# Designing a minibinder for a bacterial mannose-6-phosphate isomerase domain protein

The surface this binder covers is a patchwork of loops and neighboring strands on a bacterial mannose-6-phosphate isomerase type II C-terminal domain-containing protein. All structures and binding effects here are computed predictions, not bench measurements.

Target sequence: MIYNASPKVVTKPWGKELWLELNDRYCYKRIYLKAGTRTSYQYHEYKIETNYIIEGEAEVWLENENGGIEKIMMKANDIFNVRPPQKHRVIAKTDVILQEVSTPEVDDVIRIEDDSARGSGKIESEHKRILSGDVLPKKKSNKV

Starting binder, 64 residues: QPEIEVGSPEALRRFFKFAHEFAAEFDDPAERRAFLAESLDYAHETFGLDDLTFEEFEAIVAAQ

The two are predicted to dock like this:
Amino acid sequence: MIYNASPKVVTKPWGKELWLELNDRYCYKRIYLKAGTRTSYQYHEYKIETNYIIEGEAEVWLENENGGIEKIMMKANDIFNVRPPQKHRVIAKTDVILQEVSTPEVDDVIRIEDDSARGSGKIESEHKRILSGDVLPKKKSNKV
Amino acid sequence: QPEIEVGSPEALRRFFKFAHEFAAEFDDPAERRAFLAESLDYAHETFGLDDLTFEEFEAIVAAQ
């Protein structure tokens, strides 16, 4: 007999996941994304998943048959499926709650690096200025 | 809640704030450090803060 009185909580930089069930046949998660965050652009080798949006608005990136990216605005009650090796990403426009049912390969994530974003010199110099004063917490925020 | 642009100054301010709040939920220092390291990787990728070191990031998050 297996008891699960409370879900495993997995905290991420963009929010958190509640793992409602994990067994040898499926994984069921409730996922919270904070507004203005995004998941990795990623794909799976084996894991198949269905995502159901409970609340909020998200821009979902899904690779199409031609290798292009469909960028789809989704809201409560919308559903998207991901099958290997489809590249995908979720971008939270508001706080988002979604639920994911998948096959059990929870570590089957291959992240895709954006070569243009990582190599941009303008991004590096702009971010240094952000750290040195423009958005850093040494000045009080007007909002908490 | 209003729509917030990813990578914006507003998104960055919120990111530091909730990194502070989430880090405080870890009782185990090793787990907290692992979360902060993952958060720094996210900051590098999402906000392009490639020059930000772990020590600098940790100090900024602690000061929230």

Each design modifies the baseline, the best binder so far. Residues belong to the binder unless marked as the target's.

## 1. Positions 45 and 60

This design has threonine in place of Glu45, which salt-bridges target Arg89, and methionine in place of Ile60, which grazes target Leu131. Would it outcompete the baseline?

No, it is predicted to lose badly. The binder shifts, and neither new residue holds a contact. Losing the charge may matter, but neither substitution is tested alone.

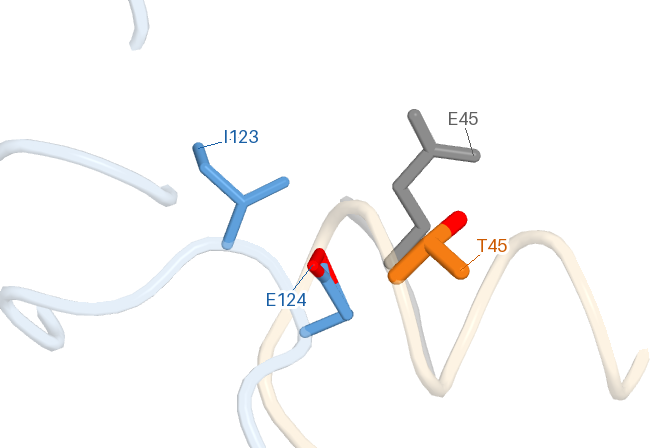
Threonine (orange) in place of Glu45 (gray), with target Ile123 and Glu124 (blue), the old binder overlaid on the new pose. Each close-up shows one of several predicted models, with close polar atoms joined by dashes; the description keeps to bonds found in a majority of the models.

## 2. Positions 38 and 42

Helix 2 gets glycine in place of Glu38, which pairs with target Lys12, and isoleucine in place of Tyr42, which rests against target Pro13 and Trp14 and hydrogen-bonds target Arg38's backbone. Is binding tighter or looser?

Far looser, by prediction, with no reliable placement. Both substitutions probably remove useful contacts, and glycine may also destabilize the helix.

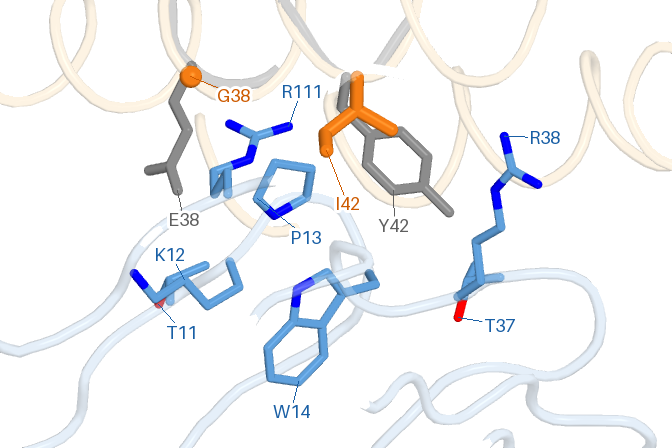
Gly38 and Ile42 overlaid on the earlier pose, with target Lys12, Pro13, Trp14 and Arg38.

## 3. Position 6

With serine in place of Val6, a loop residue nestled against target Gly36, Thr37 and Arg38, is the binder stronger or weaker?

Much weaker in the model, and its position becomes uncertain. Small, polar serine likely cannot reproduce valine's nonpolar packing.

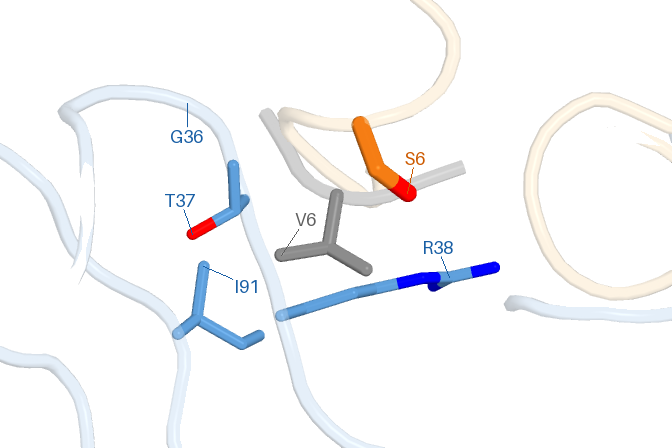
Serine in place of Val6, with target Gly36, Thr37 and Arg38.

## 4. Position 35

Helix 2 takes leucine in place of Phe35, which touches target Thr11. Is the effect on affinity positive, negative or null?

The predicted effect is strongly negative, and no convincing complex forms. The ring may fill space that leucine cannot.

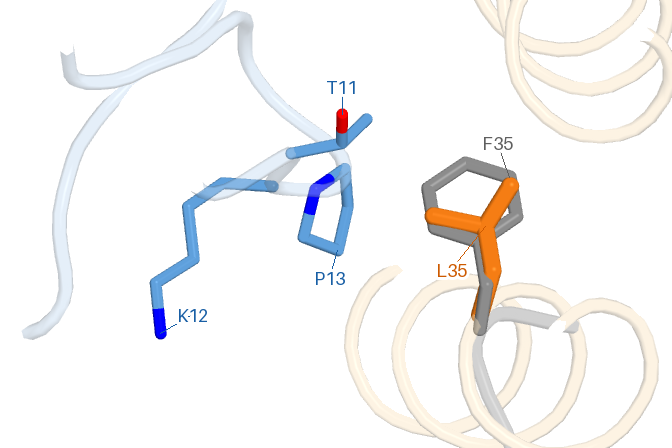
Leu35 overlaid on the earlier pose, with target Thr11, Lys12 and Pro13.

## 5. Position 51

Would serine in place of Asp51, a loop residue without a lasting target contact, let the binder outcompete the baseline?

Plausibly not; they are modelled as evenly matched. The pose moves, but serine also finds no partner. The baseline stands.

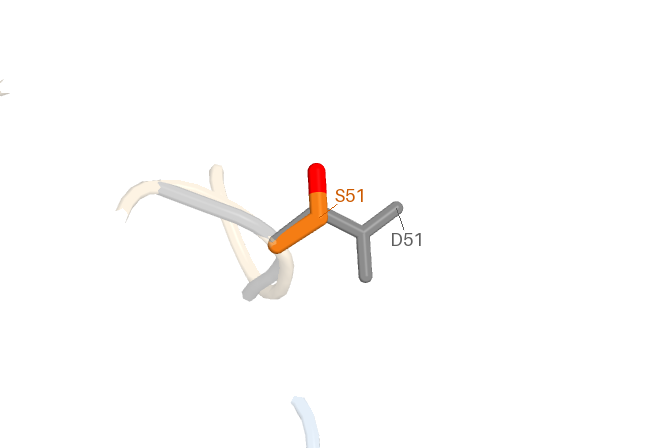
Serine in place of Asp51, the old binder overlaid on the new pose.

## 6. Position 9

Helix 1 gets glutamate in place of Pro9, which has no regular target partner. Does this design bind more tightly or more loosely?

More loosely, the prediction says. Glu9 meets target Ile130 in a different binding arrangement. Rigid proline may help set the start of the helix.

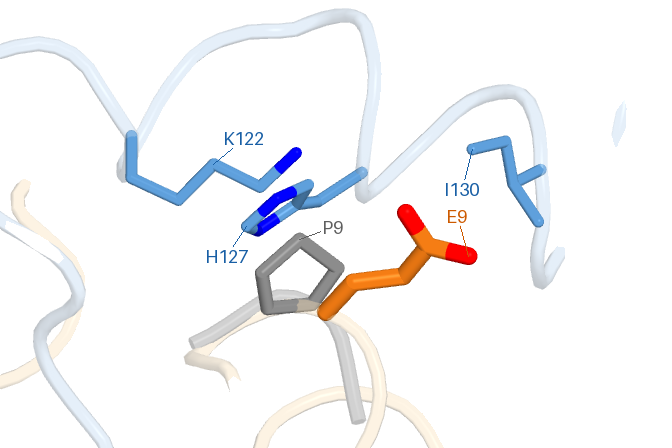
Glutamate in place of Pro9, with target Lys122, His127 and Ile130 in the new pose.

## 7. Positions 38 and 42

This design puts glutamine in place of both Glu38, the partner of target Lys12, and Tyr42, which covers target Pro13 and Trp14. Is it stronger or weaker?

It is expected to be far weaker, and it lacks a dependable pose. Glutamine suits helices, so the missing charge, ring or both are the likelier cause.

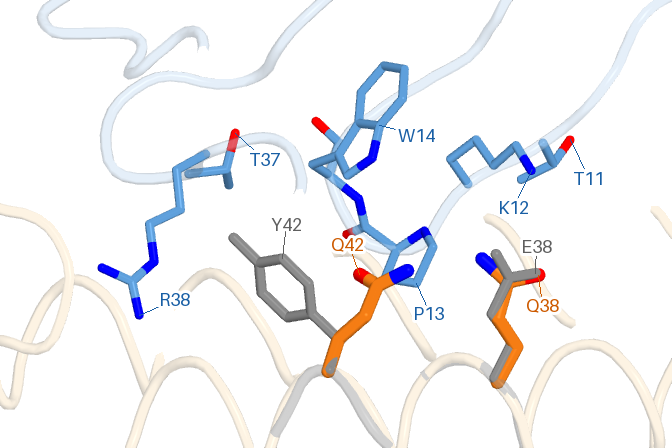
Gln38 and Gln42 overlaid on the earlier pose, with target Lys12, Pro13 and Trp14.

## 8. Positions 17 and 44

Arginine goes in place of both Lys17 in helix 1 and His44 in helix 2, neither steadily touching the target. Is the effect positive, negative or null?

Positive for computed affinity, so both enter the baseline. The binder shifts, yet neither arginine engages the target, leaving the gain unexplained by contacts.

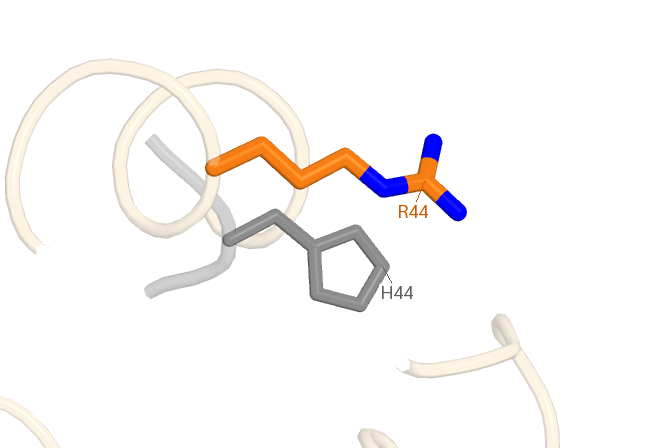
Arginine in place of His44, with no target residue near enough to draw.

## 9. Position 26

Would a design with histidine in place of Phe26, a loop residue just brushing target Thr11, outcompete the baseline?

Yes, it is predicted to, and His26 is carried forward. It hydrogen-bonds target Thr11, probably suiting that polar residue better than phenylalanine does. As the pose adjusts, Glu5 gains a salt bridge to target Lys93, and Glu45 loses its bridge to target Arg89.

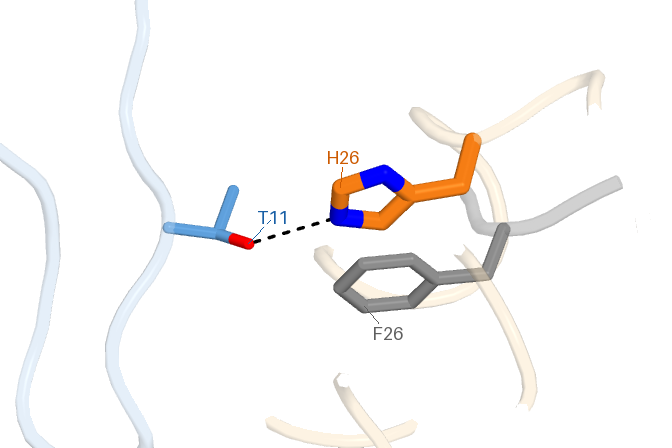
Histidine in place of Phe26, with target Thr11.

## 10. Position 18

Helix 1 takes leucine in place of Phe18, which leans on target Lys34. Does binding tighten or loosen?

Modelled binding tightens, and Leu18 joins the baseline. It keeps that contact, while Phe22 reaches target Lys16, and Tyr42 and Thr46 settle against target Arg38; Phe47 leaves target Ile123. The smaller side chain may let its neighbors seat more closely.

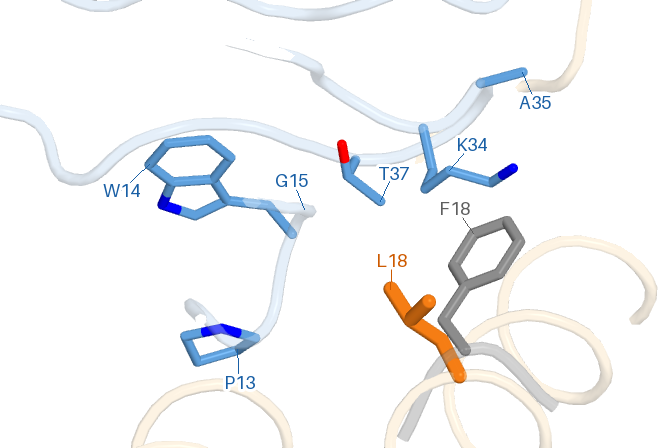
Leucine in place of Phe18, with target Trp14, Gly15 and Lys34.

## 11. Position 13

Helix 1 gets tyrosine in place of Arg13, which makes no persistent target contact. Is this a stronger binder or a weaker one?

Neither; predicted binding is about equal, so Arg13 stays. Tyr13 touches target Leu136 and Leu52 reaches target Leu131, but Ile60 releases target Leu136, perhaps an even trade.

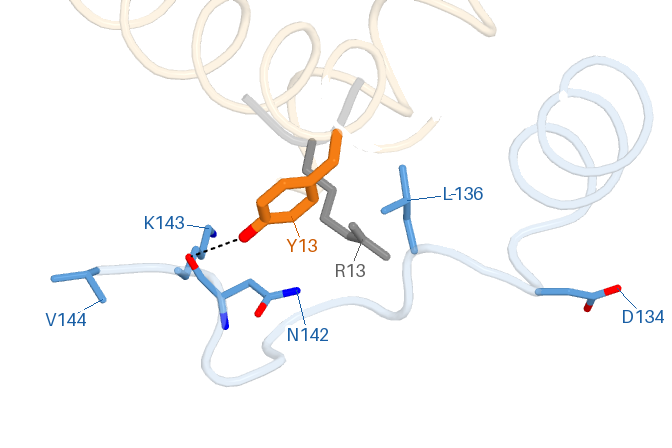
Tyrosine in place of Arg13, with target Asp134 and Leu136.

## 12. Position 3

The first loop takes tyrosine in place of Glu3, which lies against target Lys93 near the like-charged target Glu57. Is the effect positive, negative or null?

Essentially null for predicted affinity, and Glu3 remains. Tyr3 hydrogen-bonds target Glu57 and touches target Met73, Lys93 and Thr94. These contacts do not explain the tie.

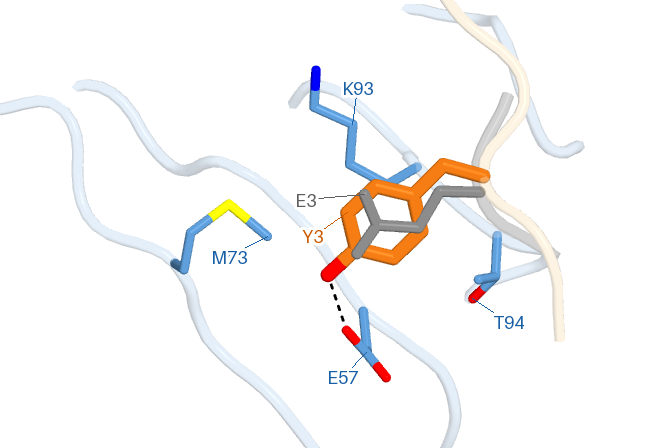
Tyrosine in place of Glu3, with target Glu57, Met73, Lys93 and Thr94.

## 13. Position 39

Helix 2 has leucine in place of Ser39, which sits against target Pro13. Would this design outcompete the baseline?

No, it is expected to lose by a wide margin. Leu39 still touches the proline, but Thr46 parts from target Arg38. The added bulk may wedge the helix away.

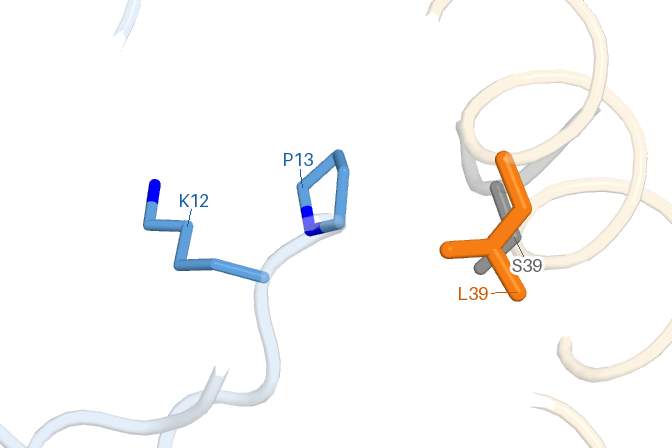
Leucine in place of Ser39, with target Lys12 and Pro13.

## 14. Positions 16 and 47

Here tryptophan stands in place of Phe16, which meets target Leu131 from helix 1, and methionine in place of Phe47, which meets target His127 from helix 2 through packing and a backbone hydrogen bond. Is binding tighter or looser?

Much looser, as computed, with no trustworthy placement. Tryptophan may crowd the site, or flexible methionine may pack poorly; their effects cannot be separated.

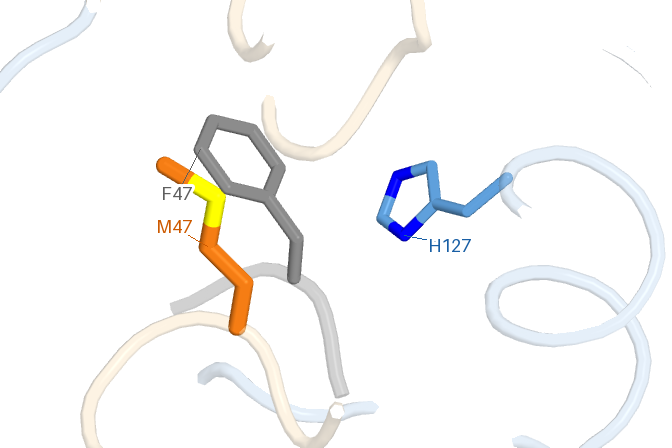
Met47 overlaid on the earlier pose, with target His127.

## 15. Position 42

With lysine in place of Tyr42, which spans target Pro13, Trp14 and Arg38, is the binder stronger or weaker?

Far weaker, by prediction. The binder shifts, and Lys42 touches target Val10 near the like-charged target Lys12. Gln1 and Glu3 also lose contacts. Loss of the ring, compounded by repulsion, is the likely reason.

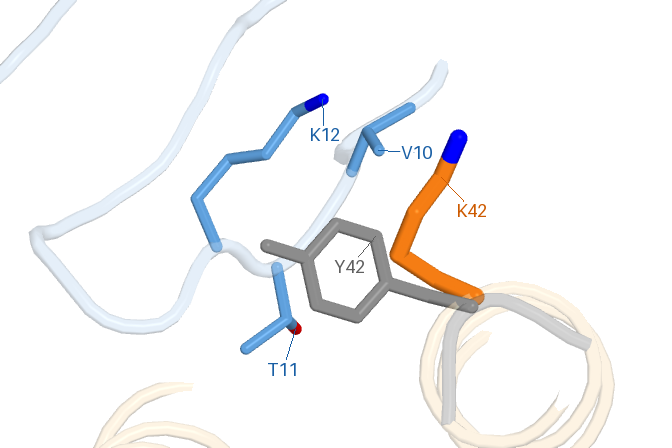
Lysine in place of Tyr42, with target Val10, Thr11 and Lys12 in the new pose.

## 16. Position 3

Is the effect of glutamine in place of Glu3, the neighbor of target Lys93 and Glu57, positive, negative or null?

About null in the model, so the baseline holds. Gln3 hydrogen-bonds target Glu57 and still touches target Lys93, while Ile60 leaves target Leu136. As with tyrosine, removing the charge brings no clear gain, suggesting the repulsion costs little.

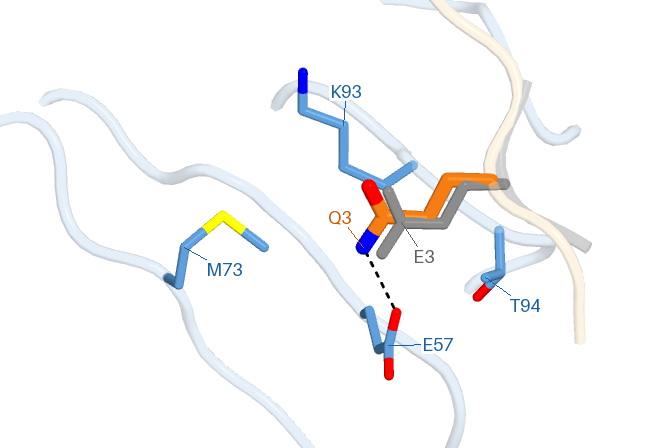
Glutamine in place of Glu3, with target Glu57 and Lys93.

## 17. Positions 17 and 45

This design has glycine in place of Arg17, which lacks a stable target contact, and methionine in place of Glu45, which now salt-bridges target Arg111 and hydrogen-bonds target Arg38 and Asp114. Would it outcompete the baseline?

No, it is predicted to lose. Met45 only skims target Arg38. In the shifted pose, Tyr42 and Thr46 no longer pack against that arginine, and Glu38 loses its bridge to target Lys12. Lost polar contacts or a glycine-loosened helix could be responsible.

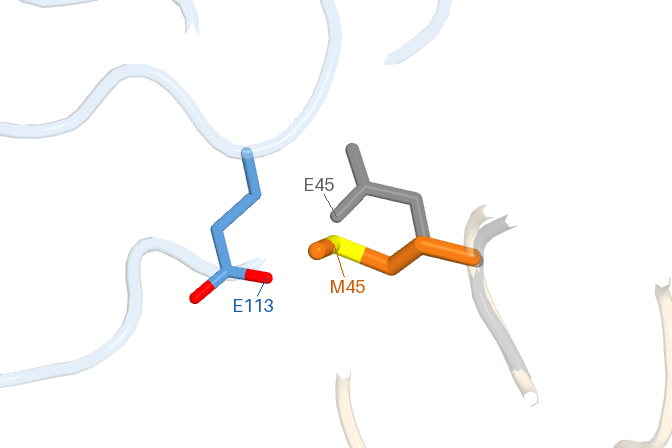
Methionine in place of Glu45, with target Glu113 in the new pose.

## What this target wants

The best binder is design 10, which carries Arg17, Leu18, His26 and Arg44. It is predicted to bind far better than the start, with a confidently modelled interface.

Final sequence: QPEIEVGSPEALRRFFRLAHEFAAEHDDPAERRAFLAESLDYARETFGLDDLTFEEFEAIVAAQ

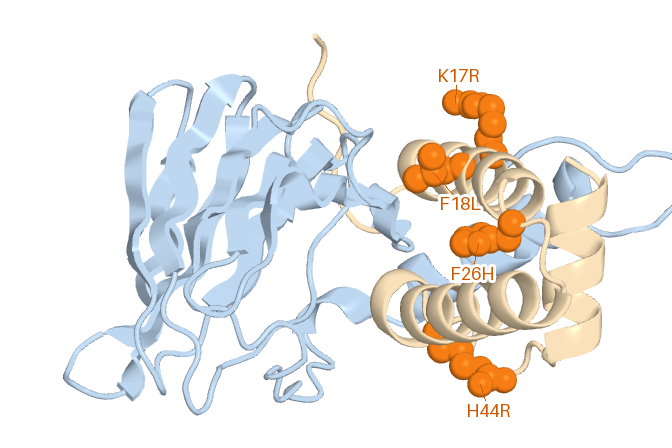
The final complex, with the target pale blue, the binder pale orange and the substituted side chains as orange spheres.

The predictions favor a close fit around target residues 11 to 16: aromatic rings at binder positions 35 and 42, a small residue at 39, and a hydrogen-bonding side chain such as histidine at 26. Along target residues 34 to 38, they favor nonpolar valine at 6 and leucine over phenylalanine at 18. Glutamates at 38 and 45 and phenylalanines at 16 and 47 also look worth keeping, though that evidence comes only from paired substitutions.

They disfavor bulk at 39, lysine at 42, serine at 6 and glutamate at 9. Positions 3, 13 and 51 tolerate the substitutions tried, and added contacts alone do not guarantee better predicted binding.